# Tuning an antibody against a winged helix protein

The antibody Fv discussed here covers a highly charged surface on a winged helix DNA-binding domain-containing protein from Micrococcaceae. That surface takes in one face of a helix, the neighboring strands and loops, and the C-terminal tail. All structures and effects described are computed predictions, unconfirmed by experiment.

Target sequence: MNLAMNTYRDDWLKAVIADKAVSGGTWLVASAIACAMGPGRLATTDWQTLNASLRRDRSNPAMLASIKELEDAGYVERYLGDGRASTQGWRLTRPGKE

Starting Fv: VH: EVQLVQSGAEVKKPGASVKVSCKASGYTFTGHTMHWVRQAPGQGLEWIGYIDPNDGFTTYRRKFQGRVTMTADTSTSTVYMELSSLRSEDTAVYYCARRGYRTPAFAYWGQGTLVTVSS VL: DVQVTQSPSSLSASVGDRVTITCRSSQSYLNLLDGNRLSWYLHKPGKAPQLLIYEASDRASGVPDRFSGSGSGTDFTLTISSLQPEDFATYYCQQTVFSIRTFGQGTKVEIK

Co-folded model of the target and the binder:
């Protein structure tokens, strides 16, 4: 089994960091989401767990603003796994150039 | 400019399958998900699901799971939606749609494909 | 799943009238991330839907000033300040929750 880094994860994070539409405070949030990425490019987690992974208060509302910023820029799309309410999180997406 | 061009109208019998195409141009095809929405006669709009052409990932509304399959051909920048086990209530205009820049709302729509299911 | 209900189902109005259409989303599925993910579309027979409003209140490119959206959370409104002959159409709201897009049942606006 290859233990090499997931190249999509790295390329995604590089794209987020280079995008002027994404604020510096959101870069740390993007890193936490990238660390949570698993098969299917899915970060199965919630915003409270993302806060905790960054050693923030679980209810820190700045997390929601950062997630919205990433979603608006096209870097995450909220998902509800295979249509079941019991799974949720974000799929890491890369916007094409306009 | 973004353009989404769909295949022509189809007439099918109950129990058959239909495959509708949507050819994209004017943007990086693999950089955006492609969604499908339908409208049955006298009914409202109904979202079916999406495909991410980058890796083929799909998400379908629960009522269509098991009957719908979406695929993408990156060499032709074309998305396909196949609906199987057709019933008369599947008669509808089917649209492909793409989200707008920095919004989940659908800013770009195909012209629509009428699928008629009749015995 | 989010349920989305529009009111009224249809209305008749004269050119120049102010028209208001409402959209209500189920409370059980909404949170801060989803509360303003609401859009409005105009749909005419034989045409593709046209995006009018996104994020509850932002007007899409090329949409006239007479169209405005308001609201947040569960209650949203589309207002046409002065109805024009070309505004005869069916209007849909659409909520996005997670990856799921849910349309209202539509409001048919007839000009008399």
């Amino acid at each position: 089994m290859n233990l090499a880094m997931n190249t999509y994860r790295d390329d995604w994070l590089k794209a987020v960091i280079a995008d002027k539409a994404v604020s510096g405070g959101t870069w740390l949030v993007a890193s936490a989401i990238a660390c949570a990425m698993g098969p299917g490019r899915l970060a199965t987690t919630d915003w409270q767990t993302l806060n905790a992974s960054l050693r923030r208060d679980r209810s820190n509302p700045a997390m929601l603003a950062s997630i919205k910023e990433l979603e608006d820029a096209g870097y995450v799309e909220r998902y509800l796994g295979d249509g079941r309410a019991s799974t949720q999180g974000w799929r890491l997406t890369r916007p094409g150039k306009e | 400019e973004v353009q989404l061009v769909q295949s022509g109208a189809e007439v099918k019998k109950p129990g058959a399958s239909v495959k509708v195409s949507c050819k994209a141009s004017g943007y990086t095809f693999t950089g955006h998900t492609m969604h499908w929405v339908r409208q049955a006669p006298g009914q409202g709009l109904e979202w079916i699901g999406y495909i991410d052409p980058n890796d083929g990932f799909t998400t379908y509304r629960r009522k269509f799971q098991g009957r719908v399959t979406m695929t993408a051909d990156t060499s032709t920048s074309t998305v396909y939606m196949e609906l199987s086990s057709l019933r008369s209530e599947d008669t509808a205009v089917y649209y492909c749609a793409r989200r707008g820049y920095r919004t989940p709302a659908f800013a770009y729509w195909g012209q629509g494909t009428l699928v008629t299911v009749s015995s | 799943d989010v349920q989305v209900t529009q009111s009224p189902s249809s209305l008749s109005a004269s050119v120049g009238d102010r028209v208001t259409i409402t959209c209500r989303s189920s409370q059980s599925y909404l949170n801060l991330l989803d509360g303003n993910r609401l859009s409005w579309y105009l749909h005419k027979p034989g045409k593709a839907p046209q995006l009018l409003i996104y994020e509850a209140s932002d007007r899409a490119s090329g949409v006239p000033d007479r169209f405005s959206g308001s609201g947040s959370g569960t209650d949203f409104t589309l207002t046409i300040s002065s109805l024009q002959p070309e505004d005869f159409a069916t209007y849909y709201c659409q909520q996005t929750v997670f990856s799921i897009r849910t349309f209202g049942q539509g409001t048919k606006v007839e000009i008399k």

Antibody residues carry the prefix H: for the heavy chain or L: for the light chain, and residues without a prefix belong to the target. Numbering runs sequentially along each chain. Every variant is built on the best design so far and compared with it, and its mutations carry forward only if predicted binding improves.

## CDR-L3 and CDR-H2 along the strands

With L:F98Y, predicted binding is essentially unchanged. L:Phe98 in CDR-L3 rests against Arg78, Tyr79, Leu80 and Gln88. Tyrosine keeps these contacts and adds a hydrogen bond to Gln88, which may be worth little more than the bonds to water it replaces.

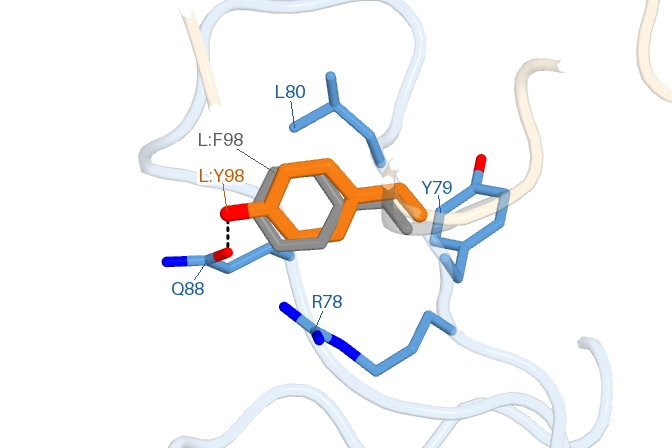
L:F98Y beside Arg78, Tyr79, Leu80 and Gln88, with the old side chain in gray, the new one in orange and target residues in blue. Each close-up shows one of several predicted models, with close polar atoms joined by dashes; some don't hold up in repeat predictions, and the text doesn't count them.

H:D52N leaves the antibody about as likely to bind, by the model. H:Asp52 in CDR-H2 forms a salt bridge with Arg91, whereas asparagine hydrogen-bonds to Glu77. Some nearby packing is lost, as is the salt bridge from L:Arg101 to Glu77. The charge at H:52 seems dispensable, perhaps because H:Asp55 also pairs with Arg91.

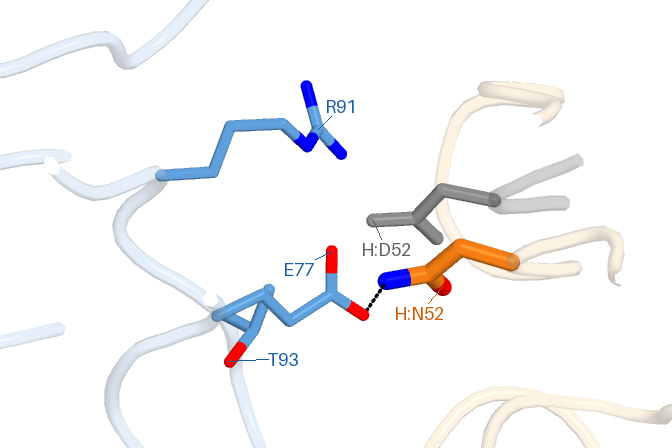
H:D52N with the target's Glu77, Arg91 and Thr93.

H:F57G is predicted to weaken binding sharply. The ring of H:Phe57 lies against Leu42 and Arg91, and with glycine the model cannot place the antibody reliably. Glycine removes a broad nonpolar surface and makes the backbone more flexible, either of which could unsettle CDR-H2.

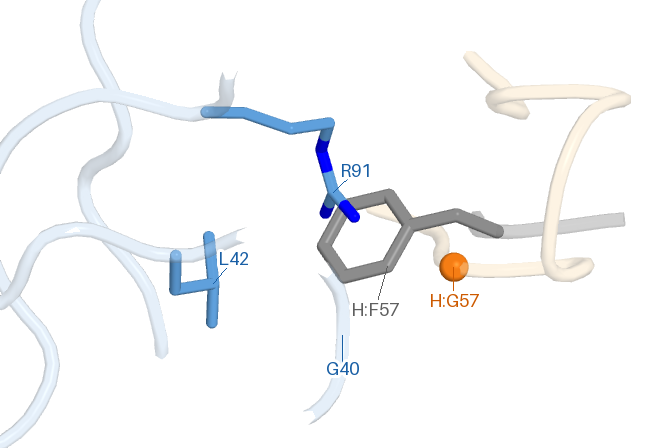
H:F57G near Gly40, Leu42 and Arg91.

## The tail, the helix end and Glu77

H:G31A makes no appreciable difference to predicted binding. H:Gly31 in CDR-H1 shares a backbone hydrogen bond with Gly96 in the target's tail. Alanine only grazes Arg94, Pro95 and Gly96, which suggests that this bond contributes little.

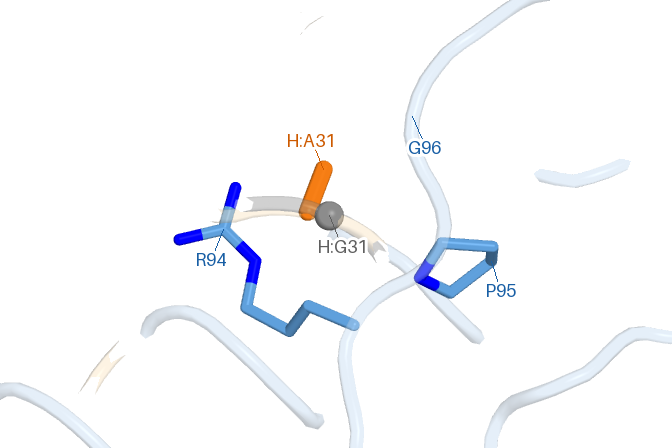
H:G31A alongside Arg94, Pro95 and Gly96.

The H:R99L variant is far less likely to bind, by the model. H:Arg99 in CDR-H3 donates a hydrogen bond to the backbone of Glu71, near the end of the helix, where exposed carbonyls generally suit a positive group. Leucine offers neither charge nor a side-chain donor, a plausible reason why no convincing complex emerges.

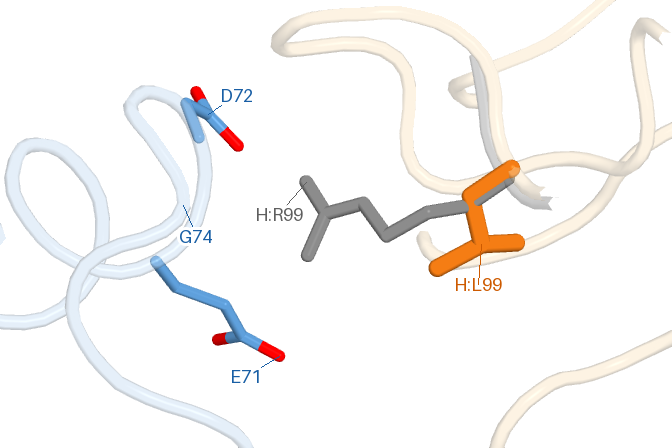
H:R99L laid onto the earlier design's pose, with Glu71, Asp72 and Gly74.

Predicted binding stays level with H:G31S. Serine leans on Pro95 in place of glycine's backbone bond to Gly96. Like alanine, it suggests that a small side chain fits here without adding much.

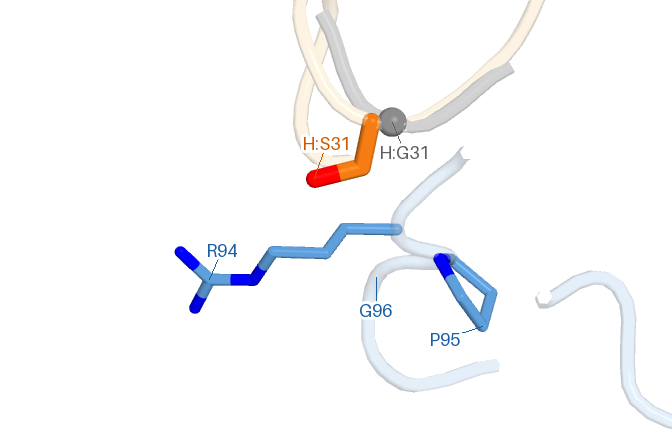
H:G31S next to Arg94, Pro95 and Gly96.

L:R101T greatly reduces predicted binding. L:Arg101 reaches from CDR-L3 to form a salt bridge with Glu77, and with the short, neutral threonine the antibody's placement becomes uncertain. The bridge may not be the whole explanation, since H:D52N loses it without penalty, although that variant gives Glu77 another partner.

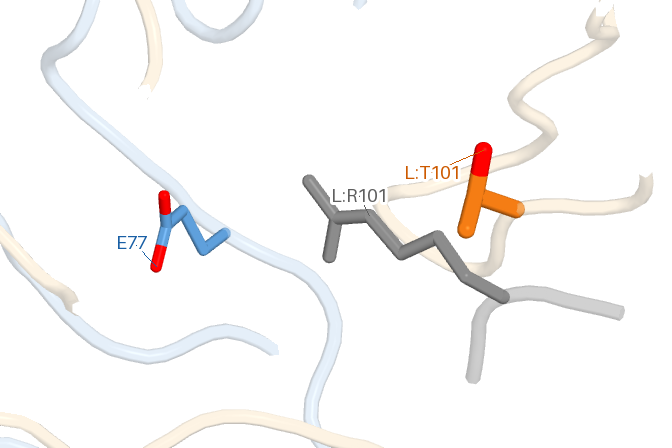
L:R101T and the target's Glu77.

After H:Y50T, predicted binding is about the same. H:Tyr50 sits against Glu77, while threonine makes no lasting contact with the target. This ring appears much less important than that of H:Phe57 in the same loop.

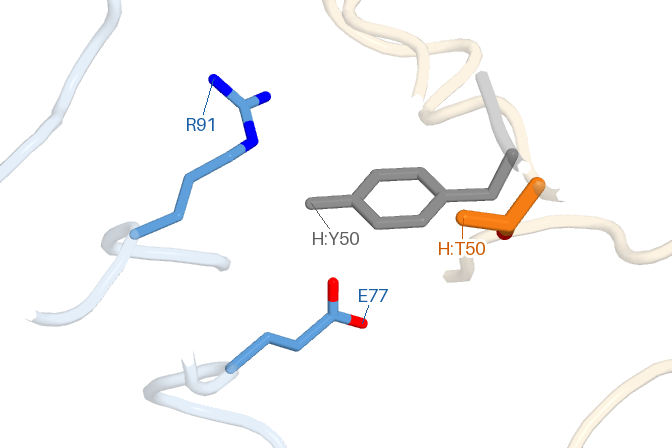
H:Y50T with Glu77 and Arg91.

## The helix face and the charged patches around it

H:R102D is predicted to weaken binding severely. H:Arg102 in CDR-H3 pairs with Asp19 and lies against Asp72. Aspartate brings a negative charge toward both acids, and repulsion may be part of why the model finds no dependable arrangement.

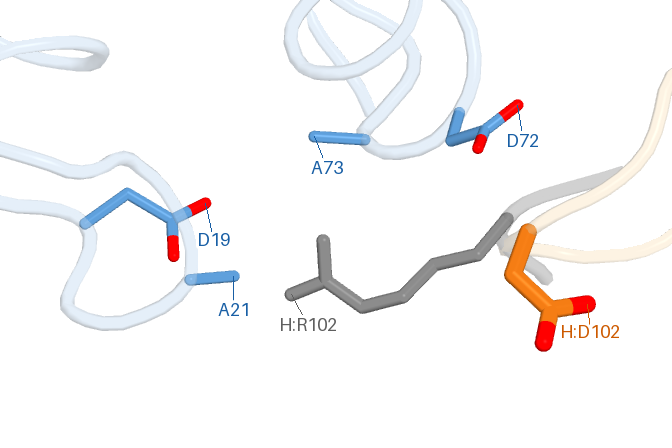
H:R102D laid onto the earlier design's pose, among Asp19, Ala21, Asp72 and Ala73.

L:L33Y is predicted to strengthen binding, and it is carried forward. L:Leu33 in CDR-L1 touches Leu64 and Ile67 on the helix, whereas tyrosine covers Leu64 and Lys68. An aromatic ring can lie along the carbon stem of a lysine while leaving its charged tip free. A backbone hydrogen bond also appears between H:Thr103 and Asp72, so some of the gain may come from how CDR-H3 settles.

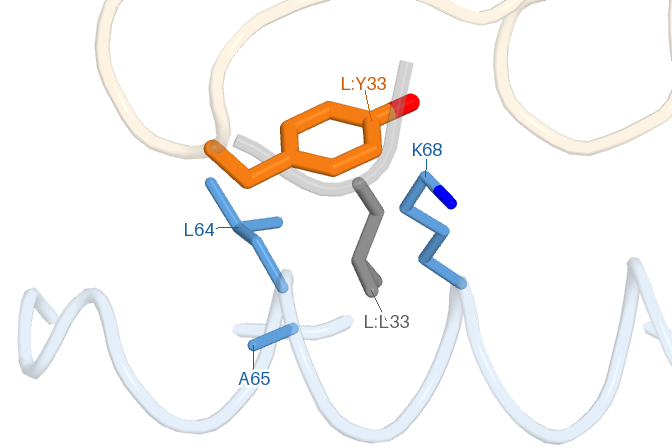
L:L33Y with Leu64, Ala65 and Lys68, the old binder laid onto the new pose.

H:H32N + H:F57E makes the antibody much less likely to bind, by the model. H:His32 only brushes Gly96 and Glu98, while H:Phe57 now nestles against Leu42, Tyr79 and Arg91. The variant has no well-defined position on the target. The earlier glycine result makes loss of the phenyl ring a likely cause, but the two mutations cannot be separated.

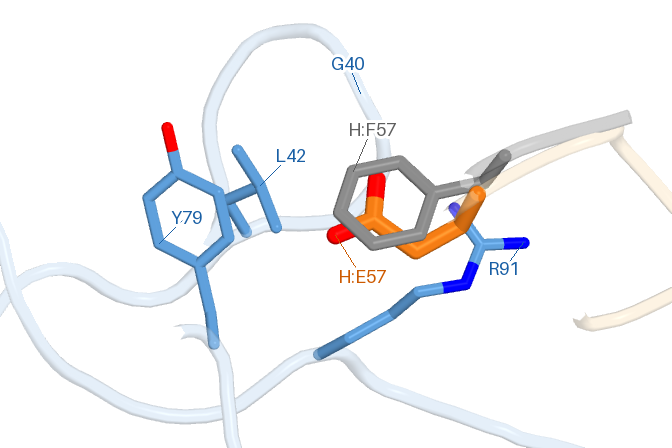
H:F57E laid onto the earlier design's pose, near Gly40, Leu42, Tyr79 and Arg91.

With H:D55S, predicted binding falls steeply. H:Asp55 forms salt bridges with both Arg41 and Arg91, and the serine variant cannot be placed with confidence. A neutral hydroxyl is probably a poor substitute for a carboxylate shared between two arginines.

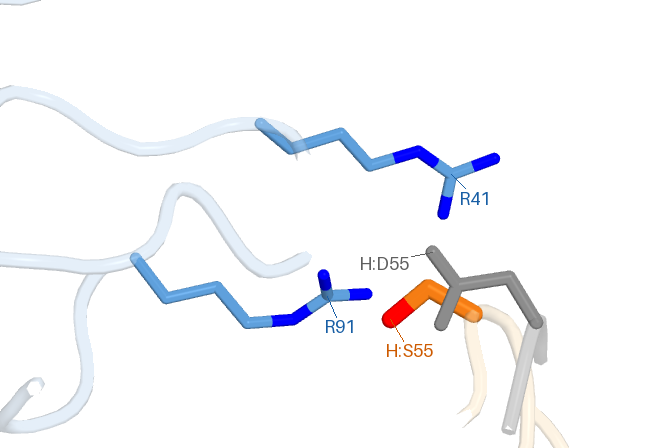
H:D55S laid onto the earlier design's pose, with Arg41 and Arg91.

L:E55Q reduces predicted binding. L:Glu55 in CDR-L2 pairs with Lys68 but also sits near the like-charged Asp72, and glutamine hardly engages either. The H:Thr103 bond to Asp72 and some packing on the helix disappear, though CDR-L3 gains contacts with Arg78 and Leu80. The attraction to Lys68 apparently outweighs any repulsion from Asp72.

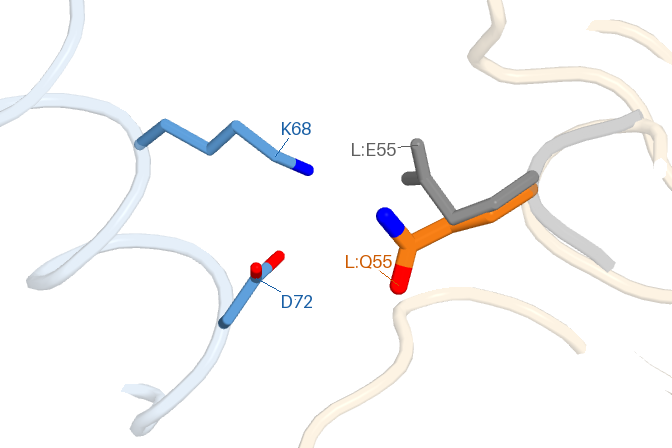
L:E55Q with Lys68 and Asp72, the old binder laid onto the new pose.

By the model, H:R102G is far less likely to bind. Arginine here bridges to Asp19 and touches Ala21, while glycine merely skims Asp72. The antibody shifts and picks up some contacts, but H:Arg98 loses Glu98 and H:Arg99 loses the backbone of Glu71 and Asp72. Since both glycine and aspartate fare badly, the arginine itself seems to serve as an anchor.

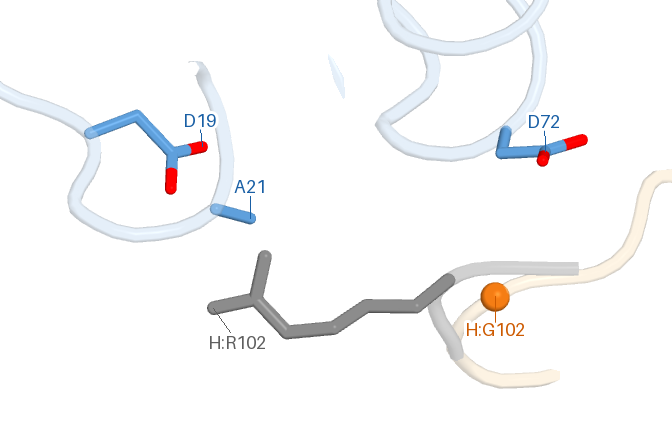
H:R102G near Asp19, Ala21 and Asp72.

## From the strands to the C-terminal tail

H:T59S + L:R101A is predicted to weaken binding greatly. H:Thr59 hydrogen-bonds to the backbone of Leu80 and L:Arg101 pairs with Glu77, but neither replacement keeps a stable contact. The antibody moves, and H:Arg99 leaves the Glu71 backbone for Glu77. Together with L:R101T, this points toward the lost arginine, although H:T59S may contribute.

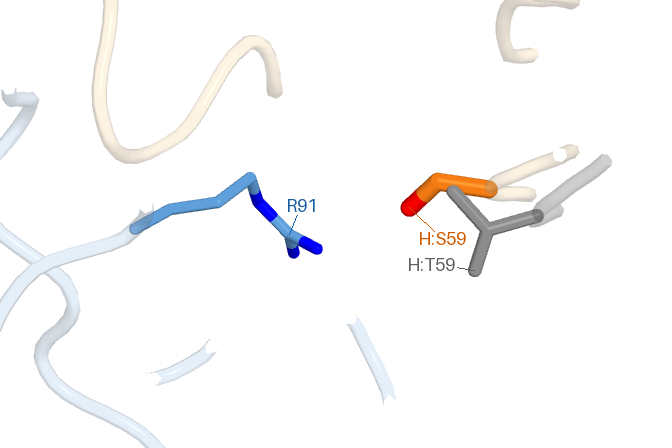
H:T59S with Arg91, the old binder laid onto the new pose.

Predicted binding improves with H:H32Y, which joins L:L33Y in the best design so far. Where histidine scarcely reaches Gly96 and Glu98, tyrosine lies against Gly96 and hydrogen-bonds to its backbone. A glycine leaves the main chain exposed, which probably lets the longer aromatic side chain approach closely.

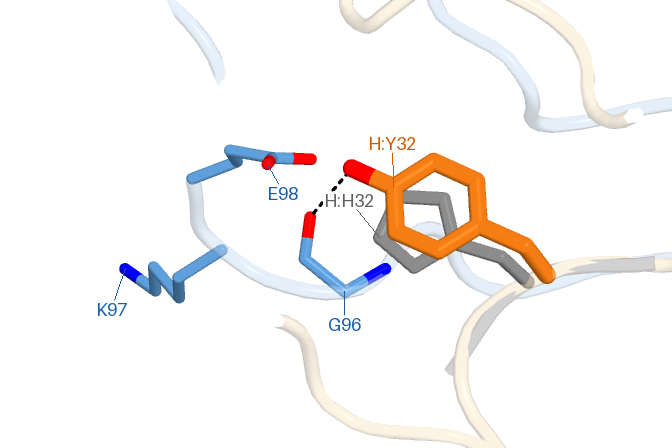
H:H32Y beside Gly96, Lys97 and Glu98.

H:D52W strongly reduces predicted binding. Tryptophan touches Arg91 and Thr93 but gives up aspartate's salt bridge to Arg91, and H:Asp55 no longer rests against Arg41. Because neutral asparagine is tolerated in the starting design, bulk is a likelier cause than lost charge.

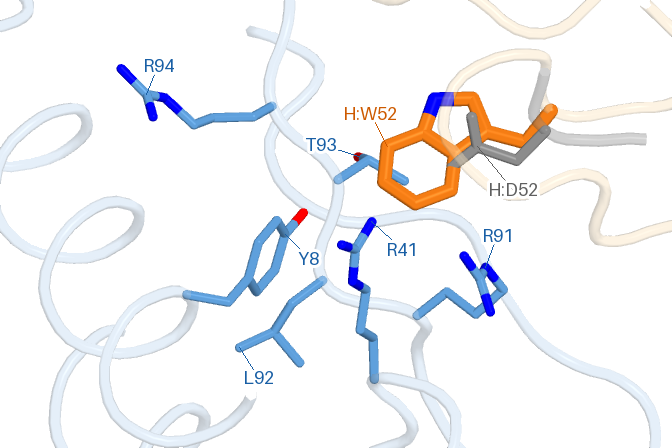
H:D52W among Tyr8, Arg41, Arg91 and Thr93.

H:N54D + L:I100L is more likely to bind, by the model, and both mutations are kept. At H:54, a hydrogen bond to Arg41 becomes a salt bridge, adding negative charge opposite a basic patch. L:Ile100 has no consistent contact, and leucine only lightly touches Leu80 and Ala85. The salt bridge is the more visible change, but neither mutation is tested alone, so the gain belongs to the pair.

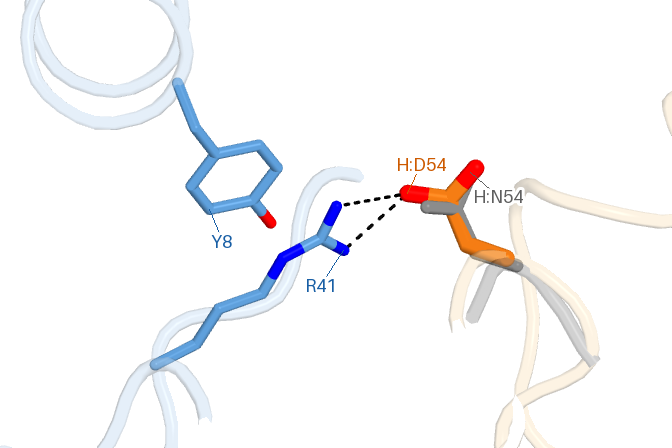
H:N54D with Tyr8 and Arg41.

## The interface as a whole

The best design overall carries H:H32Y + H:N54D + L:L33Y + L:I100L. Its predicted binding is greatly improved over the start, and its interface is modelled with confidence.

Final Fv: VH: EVQLVQSGAEVKKPGASVKVSCKASGYTFTGYTMHWVRQAPGQGLEWIGYIDPDDGFTTYRRKFQGRVTMTADTSTSTVYMELSSLRSEDTAVYYCARRGYRTPAFAYWGQGTLVTVSS VL: DVQVTQSPSSLSASVGDRVTITCRSSQSYLNLYDGNRLSWYLHKPGKAPQLLIYEASDRASGVPDRFSGSGSGTDFTLTISSLQPEDFATYYCQQTVFSLRTFGQGTKVEIK

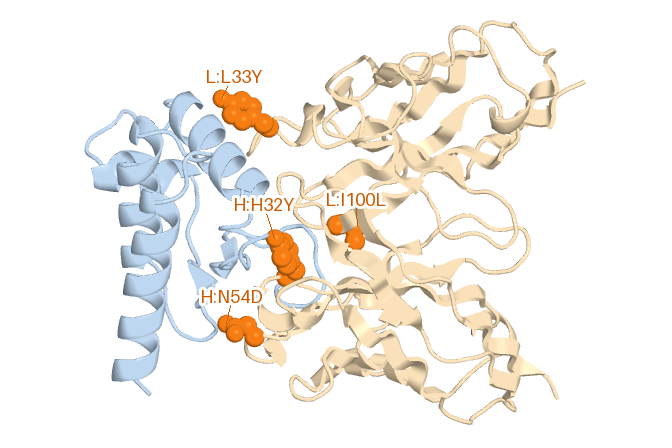
The final complex, with the target in pale blue, the antibody in pale orange and the side chains that differ from the start as orange spheres.

The predictions favor a binder that matches this target's charges patch by patch. Arginines suit the acidic side, with H:Arg102 at Asp19, L:Arg101 at Glu77 and H:Arg99 at the backbone of Glu71 and Asp72. Acids suit the basic residues, with H:Asp55 between Arg41 and Arg91 and L:Glu55 at Lys68. H:Asp54 beside Arg41 is also favored, at least together with L:Leu100.

Aromatic rings are preferred at H:57 against Leu42, Tyr79 and Arg91, at L:33 against Leu64 and Lys68, and at H:32 against Gly96. There is some freedom elsewhere, since alanine or serine at H:31, threonine at H:50, asparagine at H:52 and tyrosine at L:98 each leave predicted binding about level. The changes to avoid, by the model, are removing the anchoring arginines, neutralizing H:Asp55 or L:Glu55, stripping the ring from H:57 and putting a residue as bulky as tryptophan at H:52.